Substitutions in an antibody Fv against a bacterial DUF7689 domain-containing protein

Target sequence: MESLVEVFGGLDYEPCGNNGLESGFEKIALYERDGRFEHAALQTSTGRWRSKMGEGPVIEHPSPESLADGMYGNPTILMRRRRG

Starting Fv, numbered sequentially along each chain: VH: DVQLQESGPSLVKPSQTLSLTCSVTGDSKNDPYWSWIRKFPGNRLEYMGYVMFNGNAFYNPSLKSRISITRDTSKNQYYLDLNSVTTEDTATYYCANGDLDYWGQGTLVTVSA VL: DIVLTQSPATLSVTPGNSVSLSCRASQSIRDSLHWYQQKSHESPRLLIKYASELESGIPSRFRGRGRGTRFRLSINSVETEDFGMYFCQQSRSLLLTFGGGTKLEIK

A model of the two together, with the target as the first chain:
């Protein structure tokens, strides 16, 4: 069984400790509920975050923290990779 | 600017719990993680773990169930508890942000009878 | 765990000469390798991130190179203020790890 870090590592993501914009990087925040992966929020070019689950609307929010304890569970790890 | 300050006792007896506080001042809005690192005599650095704003924590497996990292967001304080210490836990303890860009000044903790 | 091995353990140099420090990773970490300086009684200071990106305020005589498993830190024309410990650190894995350090001392 591969951890989420290893799975996303195969997509060139690595753990990161900063949720602000970093030039040349794109970021995701991974959410879990009851130890299971639920959702990934994507950082936009303005530094805000976008979330979508299934057929629902895209939600734009200021930080991964702003959706904590909601329908997506809680953010457990922030990851970044270089833009192509 | 963000500033980090470690505080706590400098001397702890074997078998007791080492408890430290990291106080964070200044604007840290992009730092969702707060880390603890220690430096042993002989200059070996060890990452101990982190806590997120929401209380989620990650611990170095080598510290197993002896470690707890917690927070009080209302005080902007982050805590390290290390149980059942031995003289081998003597080290300088640092807090830092998640990316380790900036560190506190460090506090030396000696474990001695 | 990703193990970082630094060499040499100690490097003696006369100010004005140039040096190169090595850090090797036990598995590929791409460019997720960072360099720190720690002088006596000070906290670690970030010099270079992502193998080659010089931090703001760090003198240009410091230069980093490498990708994958082999990394080097170069200091051109060492100054007396450069003596101290140098550590590499990787951020590829969730468990962050450090190299054992290289002590840069006056010859």
């Amino acid at each position: 069984m591969e951890s989420l870090v290893e799975v996303f590592g195969g997509l060139d993501y690595e753990p990161c400790g900063n949720n602000g914009l970093e030039s040349g990087f794109e970021k995701i925040a991974l959410y879990e509920r009851d130890g299971r992966f639920e959702h990934a929020a994507l950082q936009t070019s303005t530094g805000r975050w976008r979330s979508k689950m299934g057929e629902g609307p895209v939600i734009e929010h200021p930080s991964p923290e702003s959706l904590a304890d909601g329908m997506y569970g809680n953010p457990t790890i922030l990851m970044r990779r270089r833009r192509g | 600017d963000v500033q980090l300050q470690e505080s706590g006792p400098s001397l702890v007896k074997p078998s007791q719990t080492l408890s430290l506080t990291c106080s964070v001042t200044g604007d840290s809005k992009n730092d969702p993680y707060w880390s603890w690192i220690r430096k042993f005599p002989g200059n070996r650095l060890e990452y101990m773990g982190y806590v997120m704003f929401n209380g989620n924590a990650f611990y170095n497996p080598s510290l197993k169930s002896r470690i707890s990292i917690t927070r009080d967001t209302s005080k902007n304080q982050y805590y390290l508890d290390l149980n059942s210490v031995t003289t081998e836990d003597t080290a300088t303890y640092y807090c830092a942000n998640g990316d380790l860009d900036y560190w506190g000044q460090g506090t030396l903790v000696t474990v001695s009878a | 765990d990703i193990v970082l091995t630094q060499s040499p353990a100690t490097l003696s140099v006369t100010p004005g000469n140039s040096v190169s420090l090595s850090c090797r990773a036990s598995q590929s970490i791409r460019d997720s390798l960072h360099w720190y300086q720690q002088k006596s009684h000070e906290s670690p200071r970030l010099l270079i991130k992502y193998a080659s990106e010089l931090e703001s305020g760090i003198p240009s005589r410091f230069r980093g190179r490498g990708r994958g498993t082999r990394f080097r830190l170069s200091i051109n024309s060492v100054e007396t203020e450069d003596f101290g410990m140098y550590f590499c650190q990787q951020s590829r894995s969730l468990l962050l790890t450090f190299g054992g350090g290289t002590k840069l001392e006056i010859k």

All structures and binding effects here are computed rather than measured, so they may be mistaken.

1. Problem: What happens to binding if we make heavy-chain Y33F in the starting design? Solution: It is predicted to weaken. In CDR-H1, Y33 rests against target G17 and L78 and hydrogen-bonds to the L78 backbone. Phenylalanine keeps the packing and adds target T76 and I77, but has no hydroxyl to make that bond. The salt bridge from heavy-chain D99 to target R80 also disappears. The extra contact apparently cannot cover these losses, so the starting design remains the parent, our best so far.

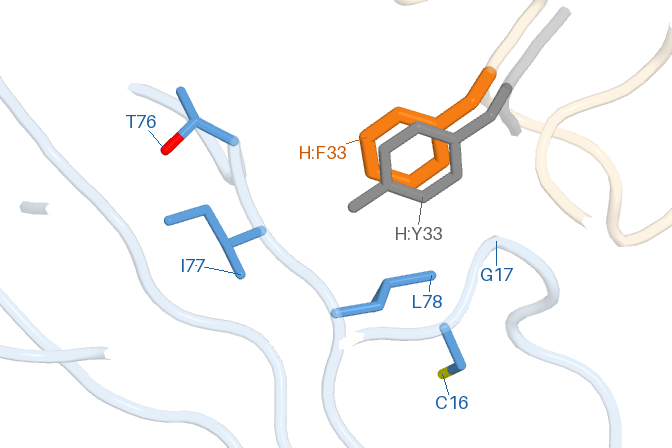
Heavy-chain Y33F near target G17, T76, I77 and L78, with the old side chain gray, the new one orange and the target's residues blue. In every panel, a dashed line is a polar contact in that particular model; only those that persist from model to model count as bonds in the text.

2. Problem: Is binding impaired by heavy-chain D31N/N54L? Solution: Not at all; it is predicted to improve. In CDR-H2, position 54 trades a hydrogen bond to the target P75 backbone for leucine packing against target N74 and P75. Position 31, in CDR-H1, only grazes the target before and after. Heavy-chain Y33 also gains a bond to the target T76 backbone. A nonpolar side chain plausibly suits the proline ring, though neither substitution can claim the gain alone. This variant becomes the parent.

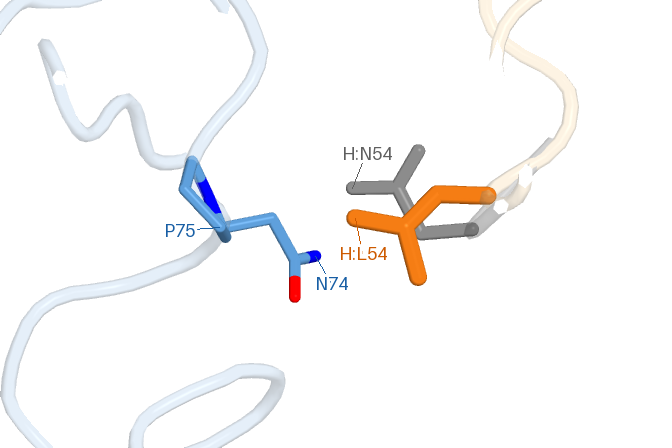
Heavy-chain N54L beside target N74 and P75.

3. Problem: Is heavy-chain L54E harmful or helpful? Solution: Harmful, the prediction suggests. Glutamate reaches target A68 and N74 but leaves P75, and its negative charge lands near target D69. The bridge from heavy-chain D99 to target R80 is lost too. Repulsion and poorer nonpolar packing are likely causes, and the parent keeps leucine.

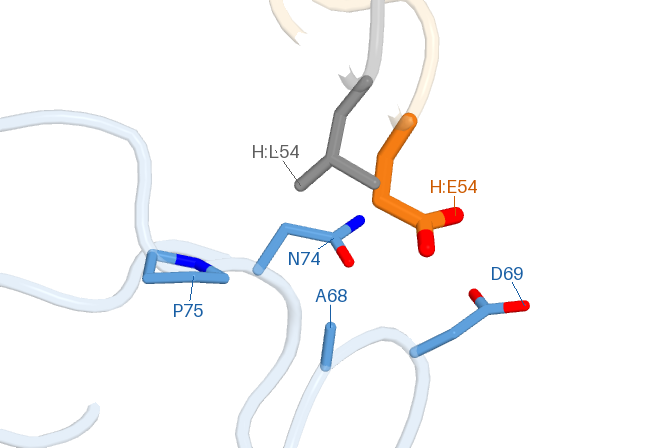
Heavy-chain L54E with target A68, D69, N74 and P75.

4. Problem: Could light-chain S32D/L94F boost affinity for the target? Solution: No, predicted binding falls sharply. In the parent, S32 of CDR-L1 hydrogen-bonds to target E14, while L94 of CDR-L3 lies against target V5 and P15. The variant cannot be placed reliably, so its contacts are unknown. Aspartate might repel E14, or phenylalanine might be too bulky. Both are dropped.

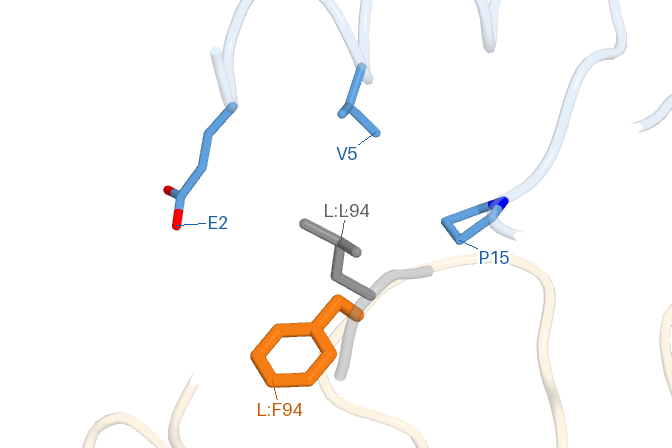
Light-chain L94F near target E2, V5 and P15, with the variant laid onto the parent's pose.

5. Problem: What happens to binding with light-chain L96Y? Solution: It is expected to improve. This CDR-L3 leucine has no consistent contact with the target, whereas the longer tyrosine reaches target P15. Aromatic rings often sit well against proline, which may outweigh the loss of a hydrogen bond from light-chain S91 to target E14. Y96 joins the parent.

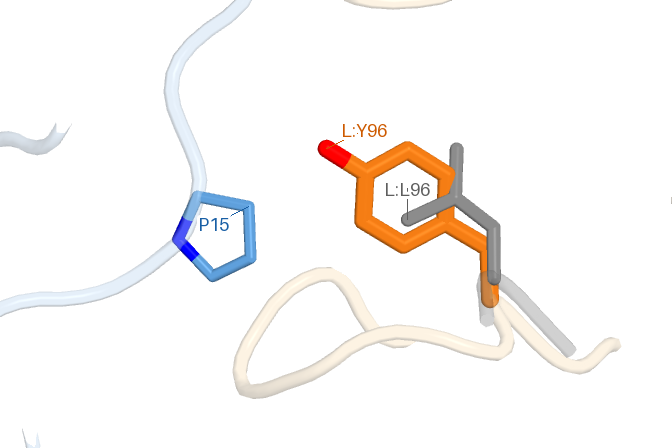
Light-chain L96Y beside target P15.

6. Problem: Do heavy-chain K29S and light-chain Y50N together impair binding? Solution: No, it is predicted to hold about steady. In CDR-L2, asparagine preserves the tyrosine's contact with target F25 and hydrogen bond to target R80. In CDR-H1, position 29 merely gives up a glancing touch on target N19. Other changes may cancel out: light-chain R92 gains a salt bridge to target E14, while heavy-chain D99 loses its bridge to R80. The parent stays.

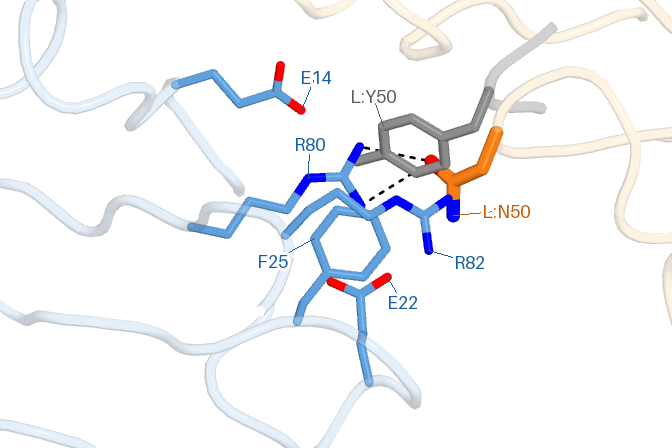
Light-chain Y50N among target E14, E22, F25, R80 and R82.

7. Problem: Is light-chain D31N/L94F harmful or helpful? Solution: Very harmful, by prediction. Neutralizing D31 in CDR-L1 removes its salt bridge to target R82. F94 still meets target P15, but heavy-chain Y33 loses its bonds to the target T76 and L78 backbone, hinting at a shifted fit. L94F is common to this setback and variant 4, which makes it suspect, although each time a second substitution could be responsible. Neither is kept.

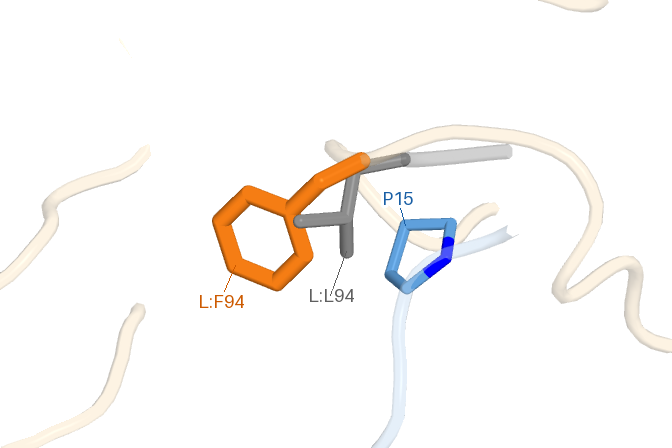
Light-chain L94F next to target P15.

8. Problem: Could heavy-chain M52S with light-chain R92Q strengthen binding? Solution: No, it likely weakens binding greatly. In the parent, M52 of CDR-H2 leans on target T76, and R92 of CDR-L3 hydrogen-bonds to the backbone of target G9 and Y13. No dependable arrangement emerges for the variant. Serine offers less to pack with, and glutamine removes a positive charge near an acidic stretch of the target, so either could matter. The parent is unchanged.

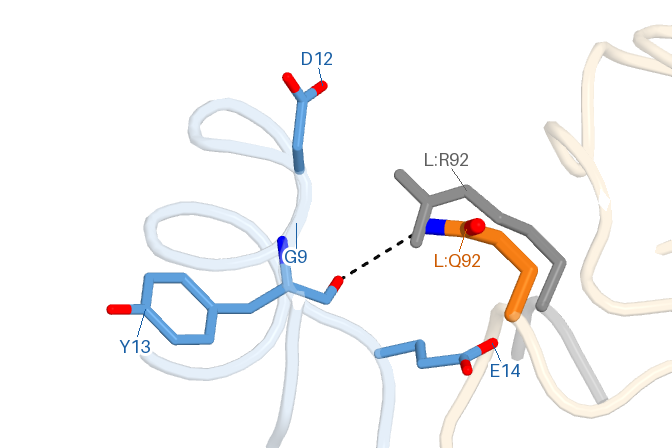
Light-chain R92Q with target G9, D12, Y13 and E14.

9. Problem: What happens if we make heavy-chain Y33F in the current parent? Solution: Predicted binding gets weaker again. Here Y33 hydrogen-bonds to the backbone of target T76 and L78. Phenylalanine forfeits those bonds and the L78 packing, retaining only target G17. The same result in two backgrounds suggests that the hydroxyl anchors the ring to this target strand. Tyrosine stays.

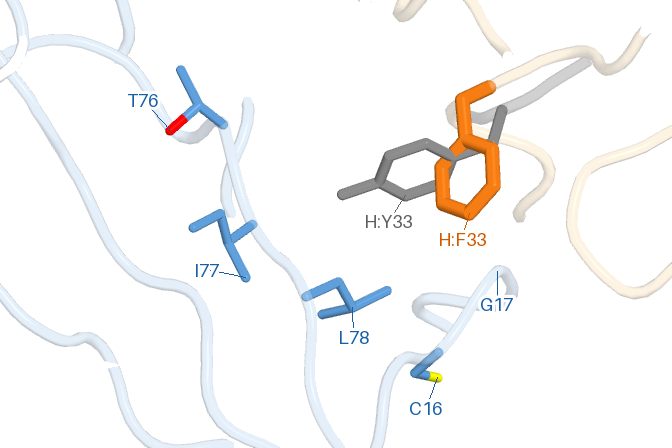
Heavy-chain Y33F with target C16, G17, T76, I77 and L78.

10. Problem: Is binding impaired by light-chain S93R? Solution: No, it is expected to be preserved. Serine and arginine alike only skim target P15 from this CDR-L3 position, and the added charge finds no partner. The parent keeps serine.

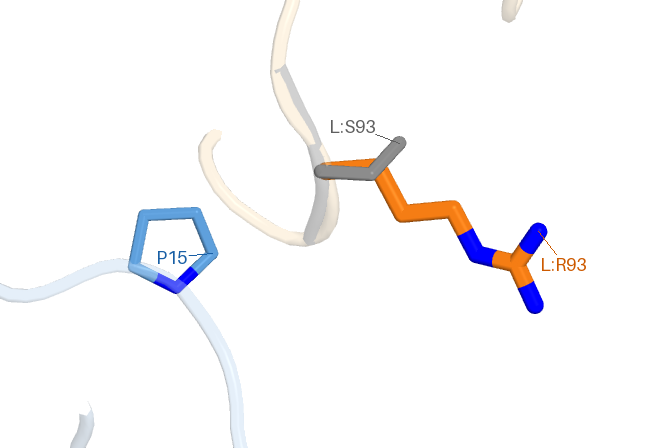
Light-chain S93R near target P15.

11. Problem: Is light-chain S93L harmful or helpful? Solution: Neither, going by the prediction. Leucine also just brushes target P15. With polar, charged and nonpolar side chains faring alike, position 93 seems peripheral, and the parent stands.

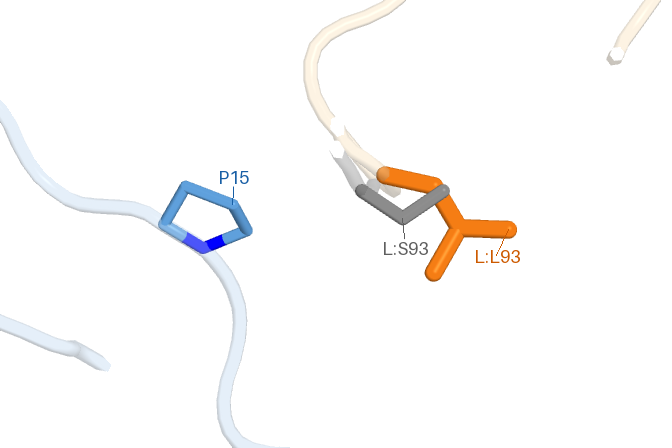
Light-chain S93L near target P15.

12. Problem: Could heavy-chain N30D boost affinity? Solution: No, it is predicted to reduce it. This CDR-H1 residue hydrogen-bonds to target N19 backbone to backbone, and aspartate keeps that bond while adding contact with target G20. The contacts do not explain the decline. N30 is retained.

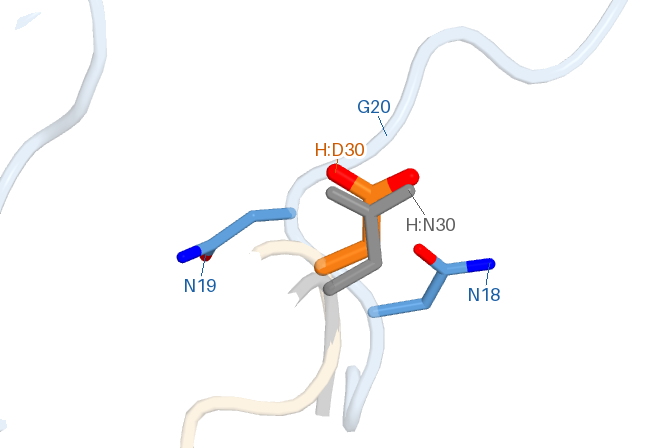
Heavy-chain N30D beside target N18, N19 and G20.

13. Problem: What happens to binding with heavy-chain D99G? Solution: It is predicted to become much weaker. In CDR-H3, D99 nestles against target G17, hydrogen-bonds to its backbone and forms a salt bridge with target R80. With glycine, the complex has no trustworthy modelled geometry. Removing the side chain relieves a like-charge approach to target E22, but presumably costs far more in lost interactions and added loop flexibility. D99 stays.

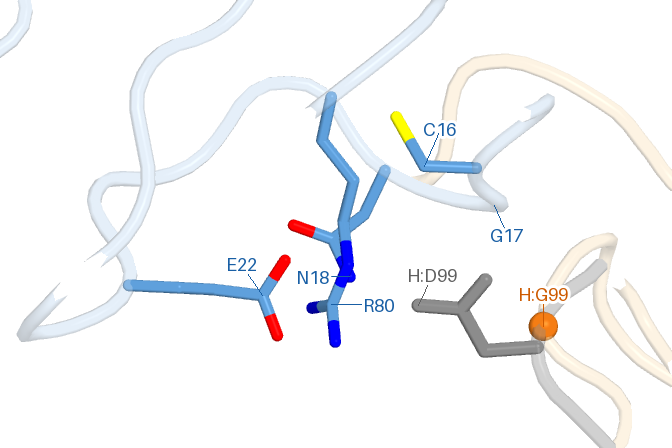
Heavy-chain D99G among target C16, G17, N18, E22 and R80.

14. Problem: Does heavy-chain L54I impair binding? Solution: No, predicted binding is about level. Isoleucine covers target N74 and P75 as leucine does and adds T76, while heavy-chain F53 loses touch with target E65. Alongside L54E, this suggests that nonpolar character matters more here than exact branching. The parent keeps L54.

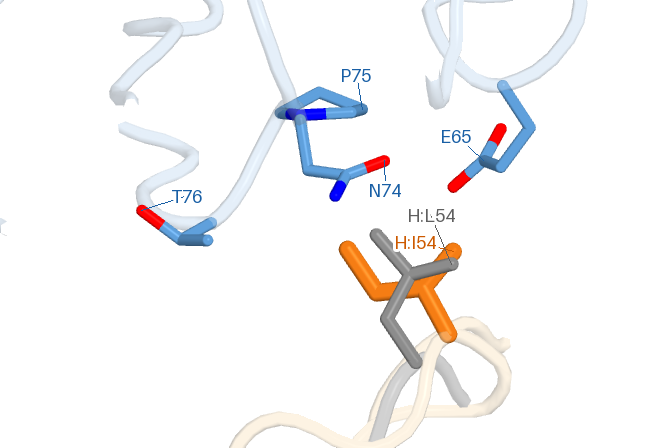
Heavy-chain L54I with target E65, N74, P75 and T76.

15. Problem: Is light-chain S32K harmful or helpful? Solution: Helpful, according to the prediction. Serine hydrogen-bonds to target E14. Lysine instead stretches along target D12 and E14, forming a salt bridge with D12 and a hydrogen bond to its backbone. Light-chain R92 releases the target G9 and Y13 backbone, while light-chain R30 picks up G9. A long, positive side chain appears well matched to this acidic loop, and K32 is carried forward.

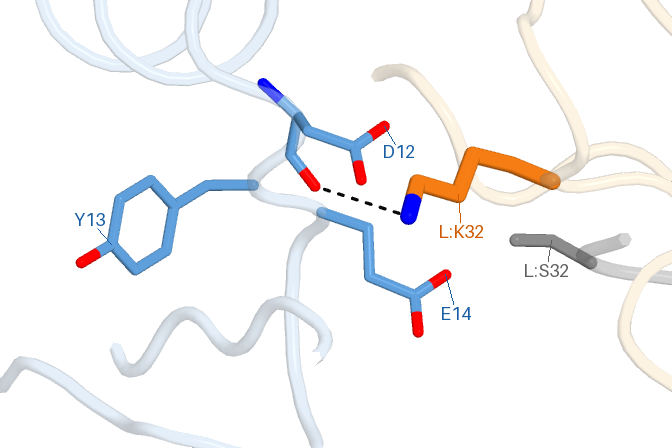
Light-chain S32K beside target D12, Y13 and E14.

That last variant is the best overall, combining heavy-chain D31N/N54L with light-chain S32K/L96Y. Its modelled interface is confident, and it is predicted to bind much better than the starting design.

Final Fv: VH: DVQLQESGPSLVKPSQTLSLTCSVTGDSKNNPYWSWIRKFPGNRLEYMGYVMFLGNAFYNPSLKSRISITRDTSKNQYYLDLNSVTTEDTATYYCANGDLDYWGQGTLVTVSA VL: DIVLTQSPATLSVTPGNSVSLSCRASQSIRDKLHWYQQKSHESPRLLIKYASELESGIPSRFRGRGRGTRFRLSINSVETEDFGMYFCQQSRSLLYTFGGGTKLEIK

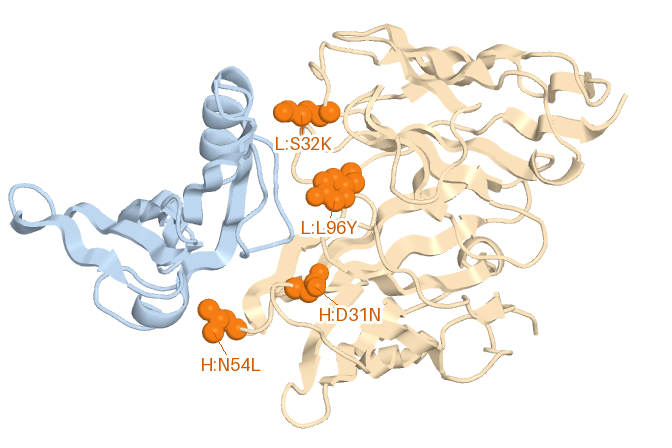
The whole final complex, with the target pale blue, the binder pale orange and the side chains that differ from the start as orange spheres.

So what does this target want? On the heavy chain, the predictions favor tyrosine at 33 to bond with the target T76 and L78 backbone, aspartate at 99 to engage target G17 and R80, and leucine or isoleucine at 54 against target N74 and P75. Asparagine is preferred over aspartate at heavy-chain 30.

On the light chain, they favor matching the target's charges. K32 and R30 pair with target D12, R92 with target E6, and D31 and E53 with target R82, though only K32 is tested alone. Around target P15 they favor light-chain L94 and Y96, although Y96's contact does not persist in the final model. Light-chain 93 is tolerant, and 50 may accept asparagine.

The predictions argue against stripping the hydroxyl from heavy-chain Y33, removing the heavy-chain D99 side chain, or placing an acid at heavy-chain 30 or 54. Light-chain S32D, D31N, L94F and R92Q and heavy-chain M52S also deserve caution, since each appears only in pairs with large predicted losses.